# Editing a nanobody against a DUF5611 protein

The target is a DUF5611 domain-containing protein from Methanomicrobiales.

Target sequence: MQEYPIKRGLTKDLETRAVSELKNCFGVAPEKTGKGYRIAFGALKRLDVIIGAGGKTVTIDTESDLSATDVVIIDTNKRFRKFLDAVTGFSTKERVKRAKSAAEG

Starting nanobody, numbered sequentially along the chain: EVQLLESGGGLVQPGGSLRLSCAASGRTFELESMAWFRQAPGKERELVSEIFMFNLAIYADSVKGRFTISRDNSKNTLYLQMNSLKPEDTAVYYCNAERYSGGGSEYYWGQGTLVTVSS

In silico complex, binder last:
């Protein structure tokens, strides 16, 4: 389970954006869960996207399909990276840089 | 900014087992993937196994069913459990970590640990 911050200015539309980006990046419609949304895709038996209070964070929880082929694993990872970038408003590099500043401050 | 240090190599008989460790230090959070590569004398470095953000892994065909990659995020440590070792597994084993940015990837390498499988 991993929590990701949302870029300032993108918090108001987090829930709508998370749903649309799950469809856009993975090509599947999510199920509504209690606090978020769930899909199954590729190498992931379950990907849960949990919407944080005030749209300030998103929490990711997963269950992996250990029998998936290498091609499916690589594709799933690429789509997840694209999803995370689109939803948070941060690139991977920006997320690392932001976390570094917080840890050292 | 990330330092990788391998350990656990050594001499082992065919059919034996070894467990390699790679301790990551520095700015280790949000590494996108980690991997083991190996290089036998006179050969190119090859991927042995790679583990991704959601703990899924891929393996070279030559090691499938014998090797298991794992990652302990609480200890920032990558492992390779090597079972049923063969002479052809003899190589220097290298730890690798990838940090992806929108403009490209940053790669970090360890210094390697020698595994020798011989009678």
């Amino acid at each position: 389970m991993q929590e990701y911050p949302i870029k300032r200015g993108l918090t108001k539309d987090l829930e709508t954006r998370a749903v649309s980006e799950l469809k856009n990046c993975f090509g599947v419609a999510p199920e509504k869960t209690g606090k978020g949304y769930r899909i199954a895709f590729g190498a992931l038996k379950r990907l849960d996207v949990i919407i944080g209070a005030g749209g300030k964070t998103v929490t990711i929880d997963t269950e992996s399909d250990l029998s998936a082929t290498d091609v499916v694993i690589i594709d799933t990872n690429k789509r997840f990276r694209k999803f995370l970038d689109a939803v948070t408003g941060f690139s991977t590099k920006e997320r690392v840089k932001r976390a570094k500043s917080a840890a050292e401050g | 900014e990330v330092q990788l240090l391998e350990s656990g190599g050594g001499l082992v008989q065919p059919g034996g087992s070894l467990r390699l460790s790679c301790a990551a230090s520095g700015r280790t959070f949000e590494l996108e993937s980690m991997a083991w590569f190996r290089q036998a004398p006179g050969k190119e470095r090859e991927l042995v196994s790679e583990i991704f953000m959601f703990n899924l892994a891929i393996y070279a065909d030559s090691v499938k069913g014998r090797f298991t990659i794992s990652r302990d995020n609480s200890k920032n440590t990558l492992y390779l459990q090597m079972n049923s070792l063969k002479p052809e597994d003899t190589a220097v084993y290298y730890c690798n970590a990838e940090r992806y940015s929108g403009g490209g990837s940053e790669y970090y390498w360890g210094q390697g640990t020698l595994v020798t499988v011989s009678s």

All structures and binding effects here are model predictions, so experiments might show something different.

1. The first variant combines E32S and I58E, and predicted binding drops sharply. In the starting design, our first template, binder Glu32 only grazes target Arg81, while Ile58 in CDR2 rests against Asp70, Ile73 and Ile74 on a target helix. The variant has no reliable bound arrangement. A glutamate at 58 would put negative charge beside an aspartate and two hydrophobic side chains, a plausible cause, though the two edits are not separated.

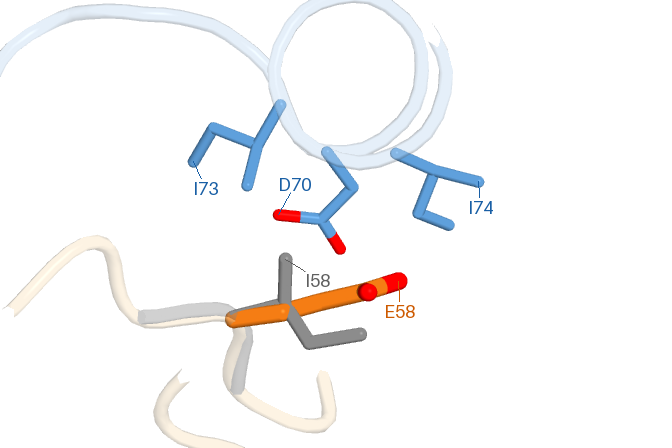
I58E laid onto the template's pose, with the old side chain gray, the new one orange, and target Asp70, Ile73 and Ile74 blue. Each close-up shows one of several predicted models, with close polar atoms joined by dashes; the text counts only contacts that most of the models share.

2. Modelled binding for the E30D and E32D variant seems level with the template. Both edits shorten an acidic side chain in CDR1. Position 30 has no stable partner before or after, while Asp32 turns a glancing contact with target Arg81 into packing and a salt bridge, and the nanobody shifts. The new charge pair comes with no net gain, so the template stays.

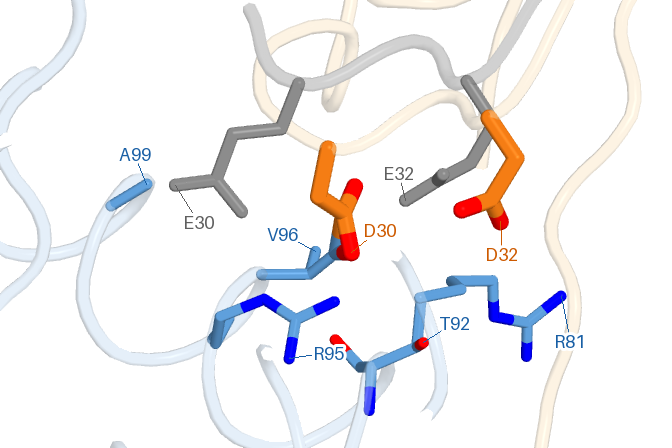
E30D and E32D with target Arg81, Thr92, Arg95, Val96 and Ala99.

3. If F54Y and L56I are made, binding is expected to be much poorer. In the template's CDR2, Phe54 nestles against target Leu44, Thr62 and Phe80 and makes a backbone hydrogen bond to Ser64. Binder Leu56 meets target Ala43, Ser64, Leu66 and Ile73. The edited nanobody cannot be placed with confidence. Tyrosine's hydroxyl may be costly to bury, or isoleucine's branch near the backbone may spoil the fit.

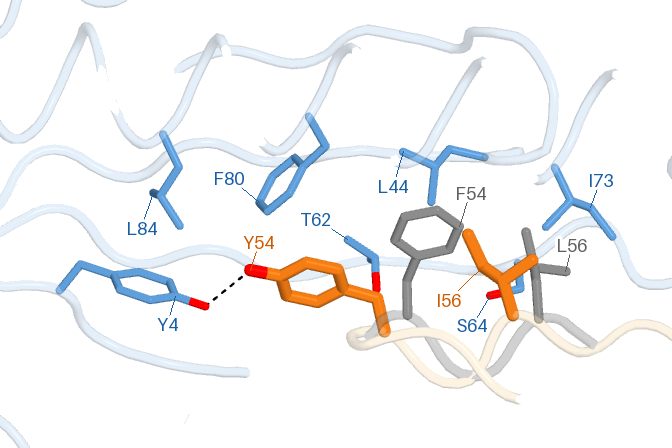
F54Y and L56I with target residues including Leu44, Thr62, Ser64, Ile73 and Phe80.

4. Next is F29L, predicted to do essentially nothing to binding. Neither side chain at this CDR1 position holds a contact with the target. The pose moves, bringing binder Phe52 onto target Ile74 and binder Phe54 onto target Ile60, while binder Leu56 leaves target Leu66. These changes may roughly cancel, and the edit is not kept.

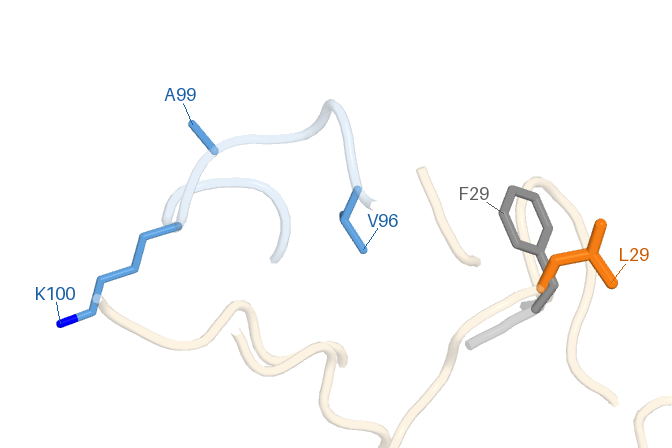
F29L with target Val96, Ala99 and Lys100.

5. With E30V, binding rises in the model. Binder Glu30 has no lasting contact, whereas Val30 brushes Gln2 on the target's first strand. Elsewhere, binder Tyr100 loses its packing against target Arg81. So light a new touch hardly explains the gain, although an uncharged, hydrophobic side chain may suit this spot better than an acid. This variant becomes the template.

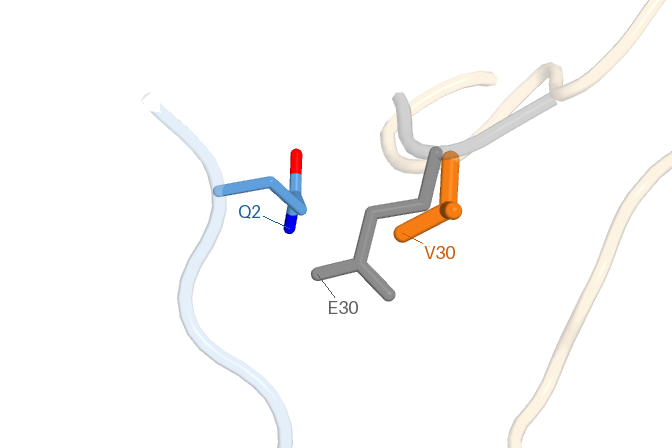
E30V beside target Gln2, with the old binder laid onto the new pose.

6. Computed binding for the I58Y and Y107D variant is far weaker than for the template. The edits replace binder Ile58, which lies against target Asp70, Ile73 and Ile74, and Tyr107 in CDR3, which leans on target Arg98. No dependable pose emerges. Tyrosine may be too bulky for the site on the helix, but the aspartate could share the blame.

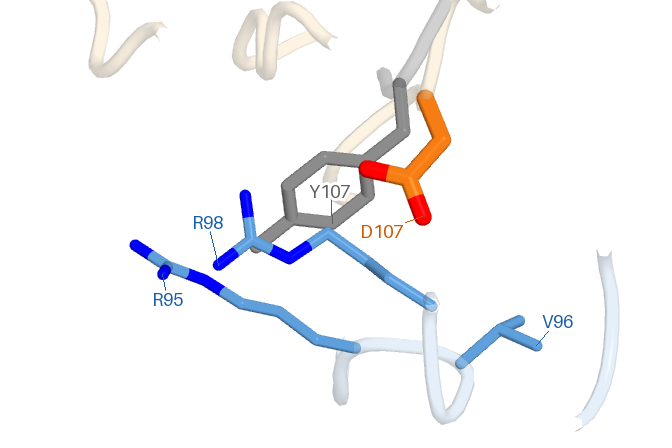
Y107D laid onto the template's pose, with target Arg95, Val96 and Arg98.

7. If F29S is made, predicted binding is comparable. Binder position 29 has no steady partner on the target as either phenylalanine or serine. Together with the leucine variant, this suggests a position that tolerates quite different sizes and polarities. The template keeps Phe29.

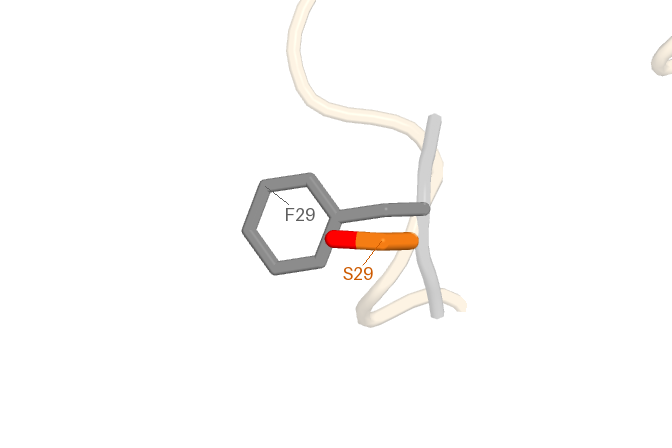
F29S, with no target residue close enough to be drawn.

8. For F52I with I58T, the prediction is greatly reduced binding. Binder Phe52 covers target Ile73 and Asn77, and binder Ile58 also touches Ile73, so both edits alter the grip on one helix. The model finds no convincing placement for the variant. Trading a ring for a smaller side chain and isoleucine for polar threonine probably removes useful hydrophobic surface, though neither edit is tested alone.

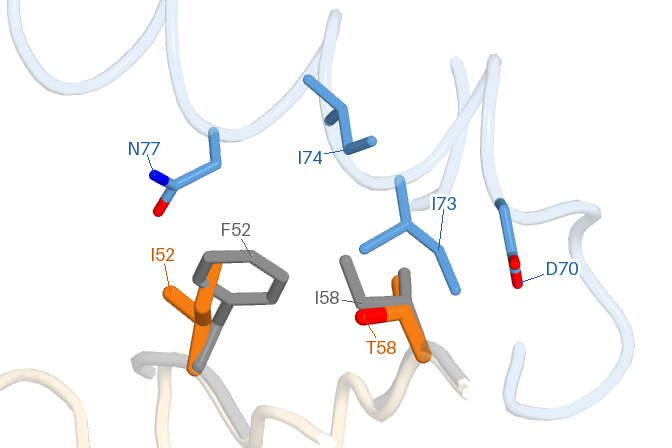
F52I and I58T laid onto the template's pose, with target Asp70, Ile73, Ile74 and Asn77.

9. Combining F29S and V30F raises modelled binding. Where Val30 only skims target Gln2, Phe30 packs against both Gln2 and Tyr4, and binder Ser29 makes no stable contact. In CDR3, Tyr100 regains its packing on target Arg81 and hydrogen bonds to that residue's backbone, while binder Ser105 loses its hydrogen bond to Arg81. Since F29S alone is neutral on the same template, the likelier source of the gain is Phe30, whose broad ring can reach along the strand. Both edits enter the template.

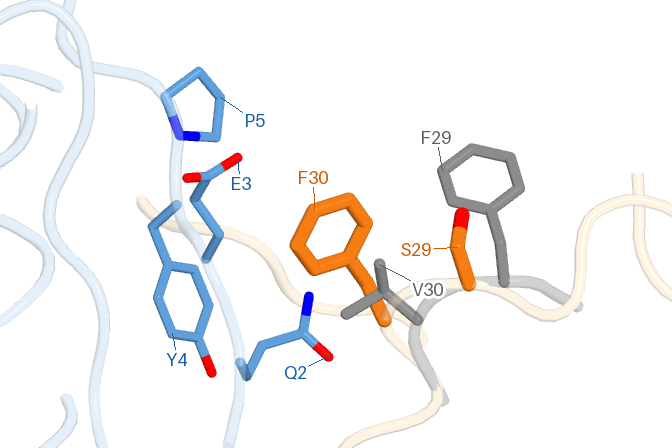
V30F and F29S with target Gln2, Glu3, Tyr4 and Pro5.

10. Predicted binding for the I58R variant is far below the template's. Arginine might look like a natural partner for target Asp70, and it does keep that contact, but it gives up Ile73 and Ile74. The nanobody shifts, and its Phe54 gains target Asn77. Meanwhile binder Phe30 leaves target Gln2, framework Lys64 loses its salt bridge to Asp70, and binder Tyr100 loses its bond to the target's Arg81 backbone. This single edit suggests that hydrophobic packing at 58 helps hold the whole interface in place.

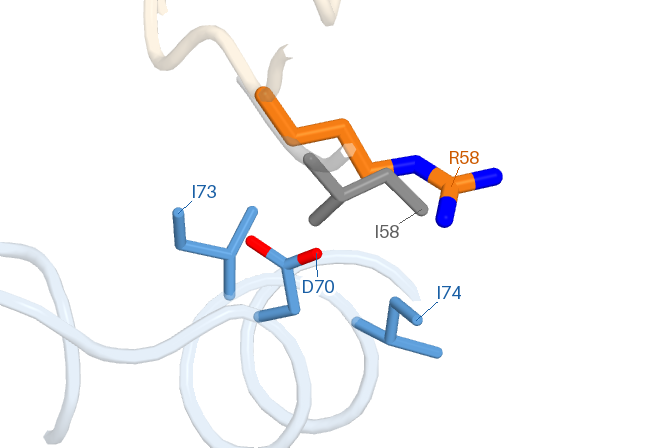
I58R with target Asp70, Ile73 and Ile74.

11. If L31F and I58R are made together, binding is expected to be much poorer. Binder Leu31 has no regular target contact, while Ile58 sits on the helix, and the variant yields no trustworthy pose. Arginine at 58 causes a large predicted loss by itself, so this pair says little about Phe31.

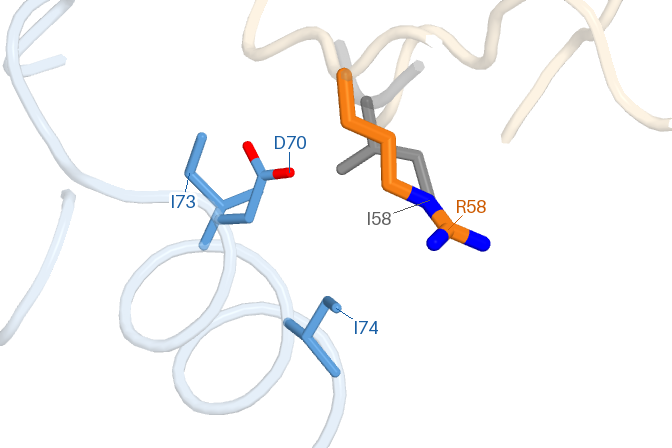
The I58R edit of this pair, beside target Asp70, Ile73 and Ile74.

12. Now comes L31I, which is predicted to leave binding about the same. The swap preserves size and hydrophobic character, and neither side chain settles against the target. The template retains Leu31.

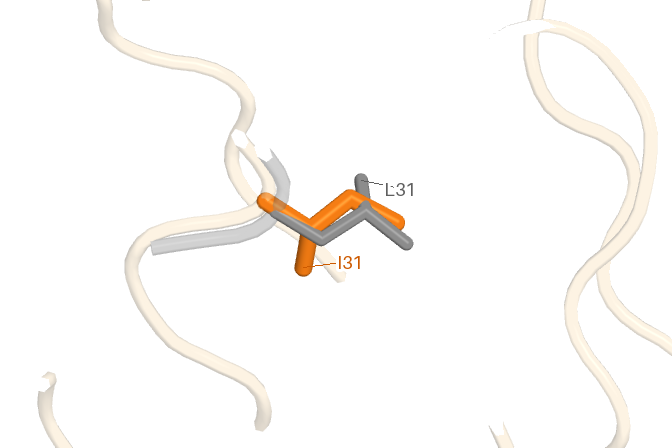
L31I, with no target residue near enough to show.

13. With R99I, computed binding falls steeply. This CDR3 position has no persistent target contact in either form, but its neighbor Tyr100 trades packing on target Arg81 for target Tyr4. Direct contacts do not explain the loss. One possibility is that Arg99 supports a loop shape that a branched, hydrophobic residue disturbs.

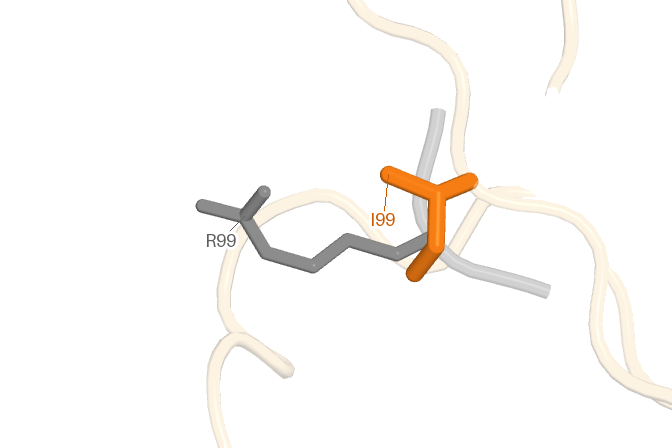
R99I, with no target residue within drawing range.

14. Modelled binding for L31F alone seems lower than for the template. Like leucine, Phe31 makes no steady contact with the target, yet CDR3 loses hydrogen bonds from Tyr100 to the target's Arg81 backbone and from the Gly103 backbone to target Asp85. As isoleucine is tolerated here, the larger ring may be crowding the binder's own loops.

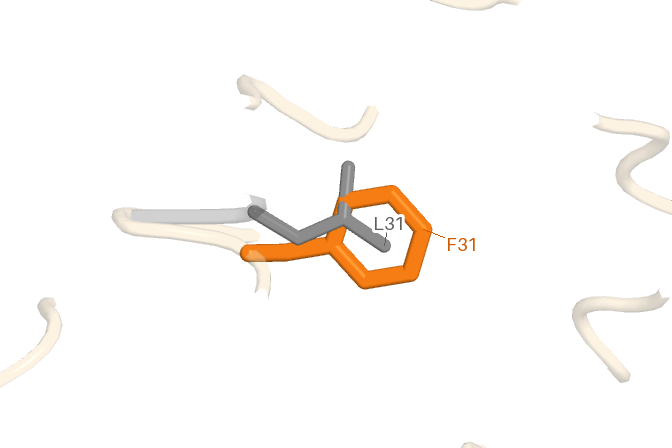
L31F, with no target residue close enough to appear.

15. If I58R is paired with S105A, predicted binding is much poorer. The edits replace the isoleucine on the target helix and remove the hydroxyl of binder Ser105, a residue that hydrogen bonds to target Arg95 in the template. The resulting pose is too uncertain to read. Arg58 could account for the drop, leaving the alanine's effect unknown.

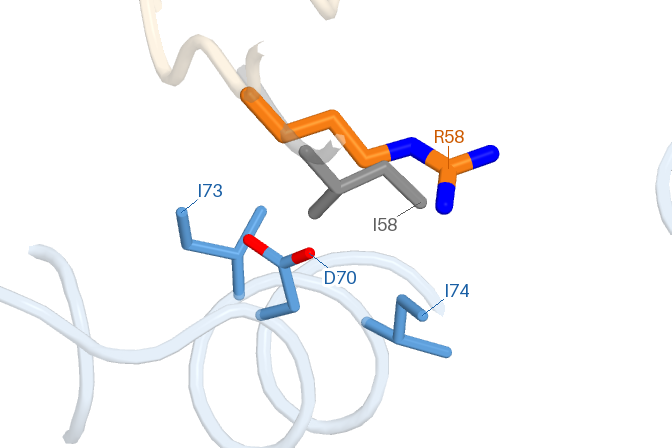
I58R near target Asp70, Ile73 and Ile74.

16. For E32D with I58R, the prediction is strongly reduced binding. Binder Glu32 packs against and hydrogen bonds to target Tyr4, whereas Asp32 forms a salt bridge with target Arg81. Binder Arg58 touches target Asp70 and Ile74 but misses Ile73, and binder Gly103 loses its backbone bond to target Asp85. The new salt bridge evidently cannot make up for these losses.

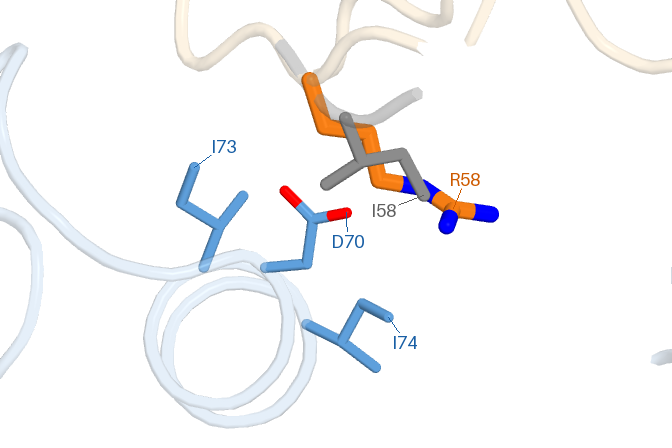
I58R shown against target Asp70, Ile73 and Ile74.

17. With N96R and Y107K, binding rises in the model. In the template's CDR3, Asn96 hydrogen bonds to target Arg98 and Tyr107 packs against it. Neither replacement keeps a stable target contact, so the contacts do not explain the gain. Added positive charge might alter the loop's shape or its longer-range electrostatics, but that is conjecture, and neither edit can be credited alone. Both join the template.

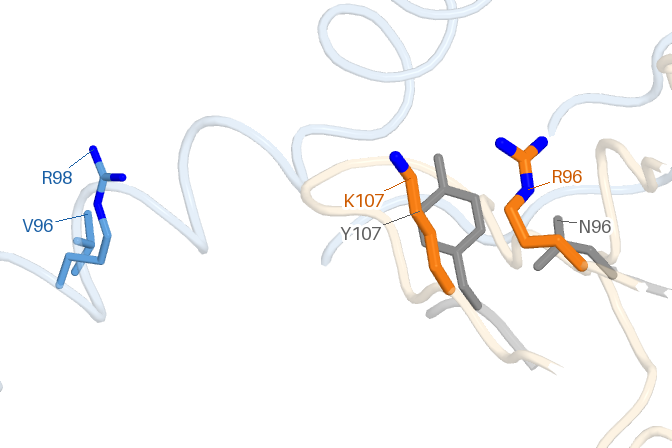
N96R and Y107K with target Val96 and Arg98.

18. Predicted binding for the F30L and G102A variant is lower than for the template. The pose shifts, and Leu30 lies against target Arg95 and Val96 instead of Gln2 and Tyr4. Binder Gly102 lightly touches target Leu84, Asp85, Thr88 and Phe90, whereas Ala102 just reaches Ser91. Binder Glu32 gains a salt bridge to target Arg95, and binder Phe52 picks up target Ile74. However, binder Glu98 loses its salt bridge to target Arg81, and binder Tyr100 loses both its bond to that residue's backbone and its packing on target Leu84. The missing ring or the extra methyl group could be responsible, and neither edit is kept.

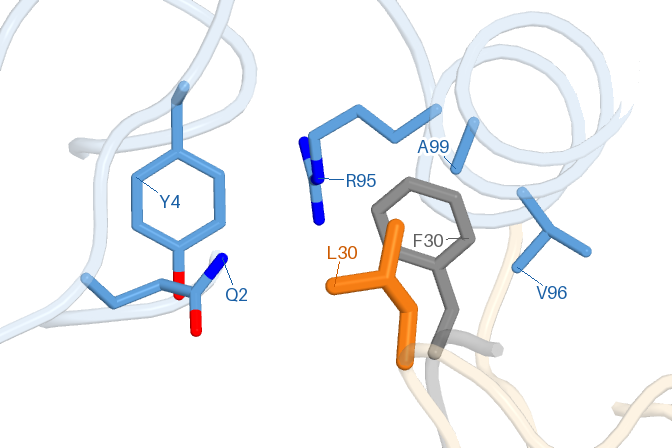
F30L with target Gln2, Tyr4, Arg95, Val96 and Ala99, the old binder laid onto the new pose.

The best design overall is variant 17, which differs from the start by F29S, E30F, N96R and Y107K. Its predicted binding is far better than the starting nanobody's, and its interface is modelled with moderate confidence.

Final sequence: EVQLLESGGGLVQPGGSLRLSCAASGRTSFLESMAWFRQAPGKERELVSEIFMFNLAIYADSVKGRFTISRDNSKNTLYLQMNSLKPEDTAVYYCRAERYSGGGSEKYWGQGTLVTVSS

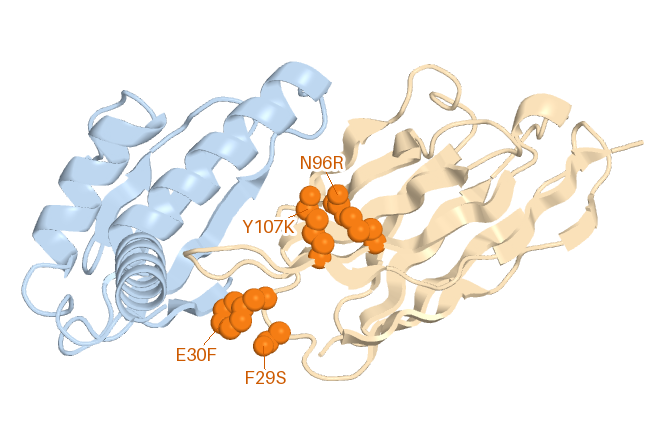
The final complex, with the target pale blue, the binder pale orange and the side chains that differ from the start as orange spheres.

For this target, the predictions favor a hydrophobic CDR2. Binder Phe52, Leu56 and Ile58 gather around target Ile73, while binder Met53 and Phe54 meet target Phe80, with Phe54 also reaching target Leu44, Ile60 and Thr62. The case for a compact hydrophobic residue is clearest at 58: every variant that replaces isoleucine fares far worse, although only arginine is tested alone. Paired edits also argue for keeping phenylalanine at 52 and 54 and leucine at 56.

Around that core, the predictions favor an aromatic ring at binder position 30 against target Gln2 and Tyr4, with binder Glu32 hydrogen bonding to Tyr4. Polar contacts complete the interface. Binder Glu98 and Tyr100 engage target Arg81, Tyr100 and the binder's Gly103 backbone bond to target Asp85, and binder Lys64 and the Tyr59 backbone hold target Asp70.

Among binder positions without steady contacts, the predictions favor Arg96 and Lys107 as a pair and allow some freedom at 29. They argue against a bulky ring at 31, isoleucine in place of Arg99, and Leu30 combined with Ala102. Each of those changes costs Tyr100 a contact with target Arg81, which makes that pairing worth checking even after an edit that does not touch the target.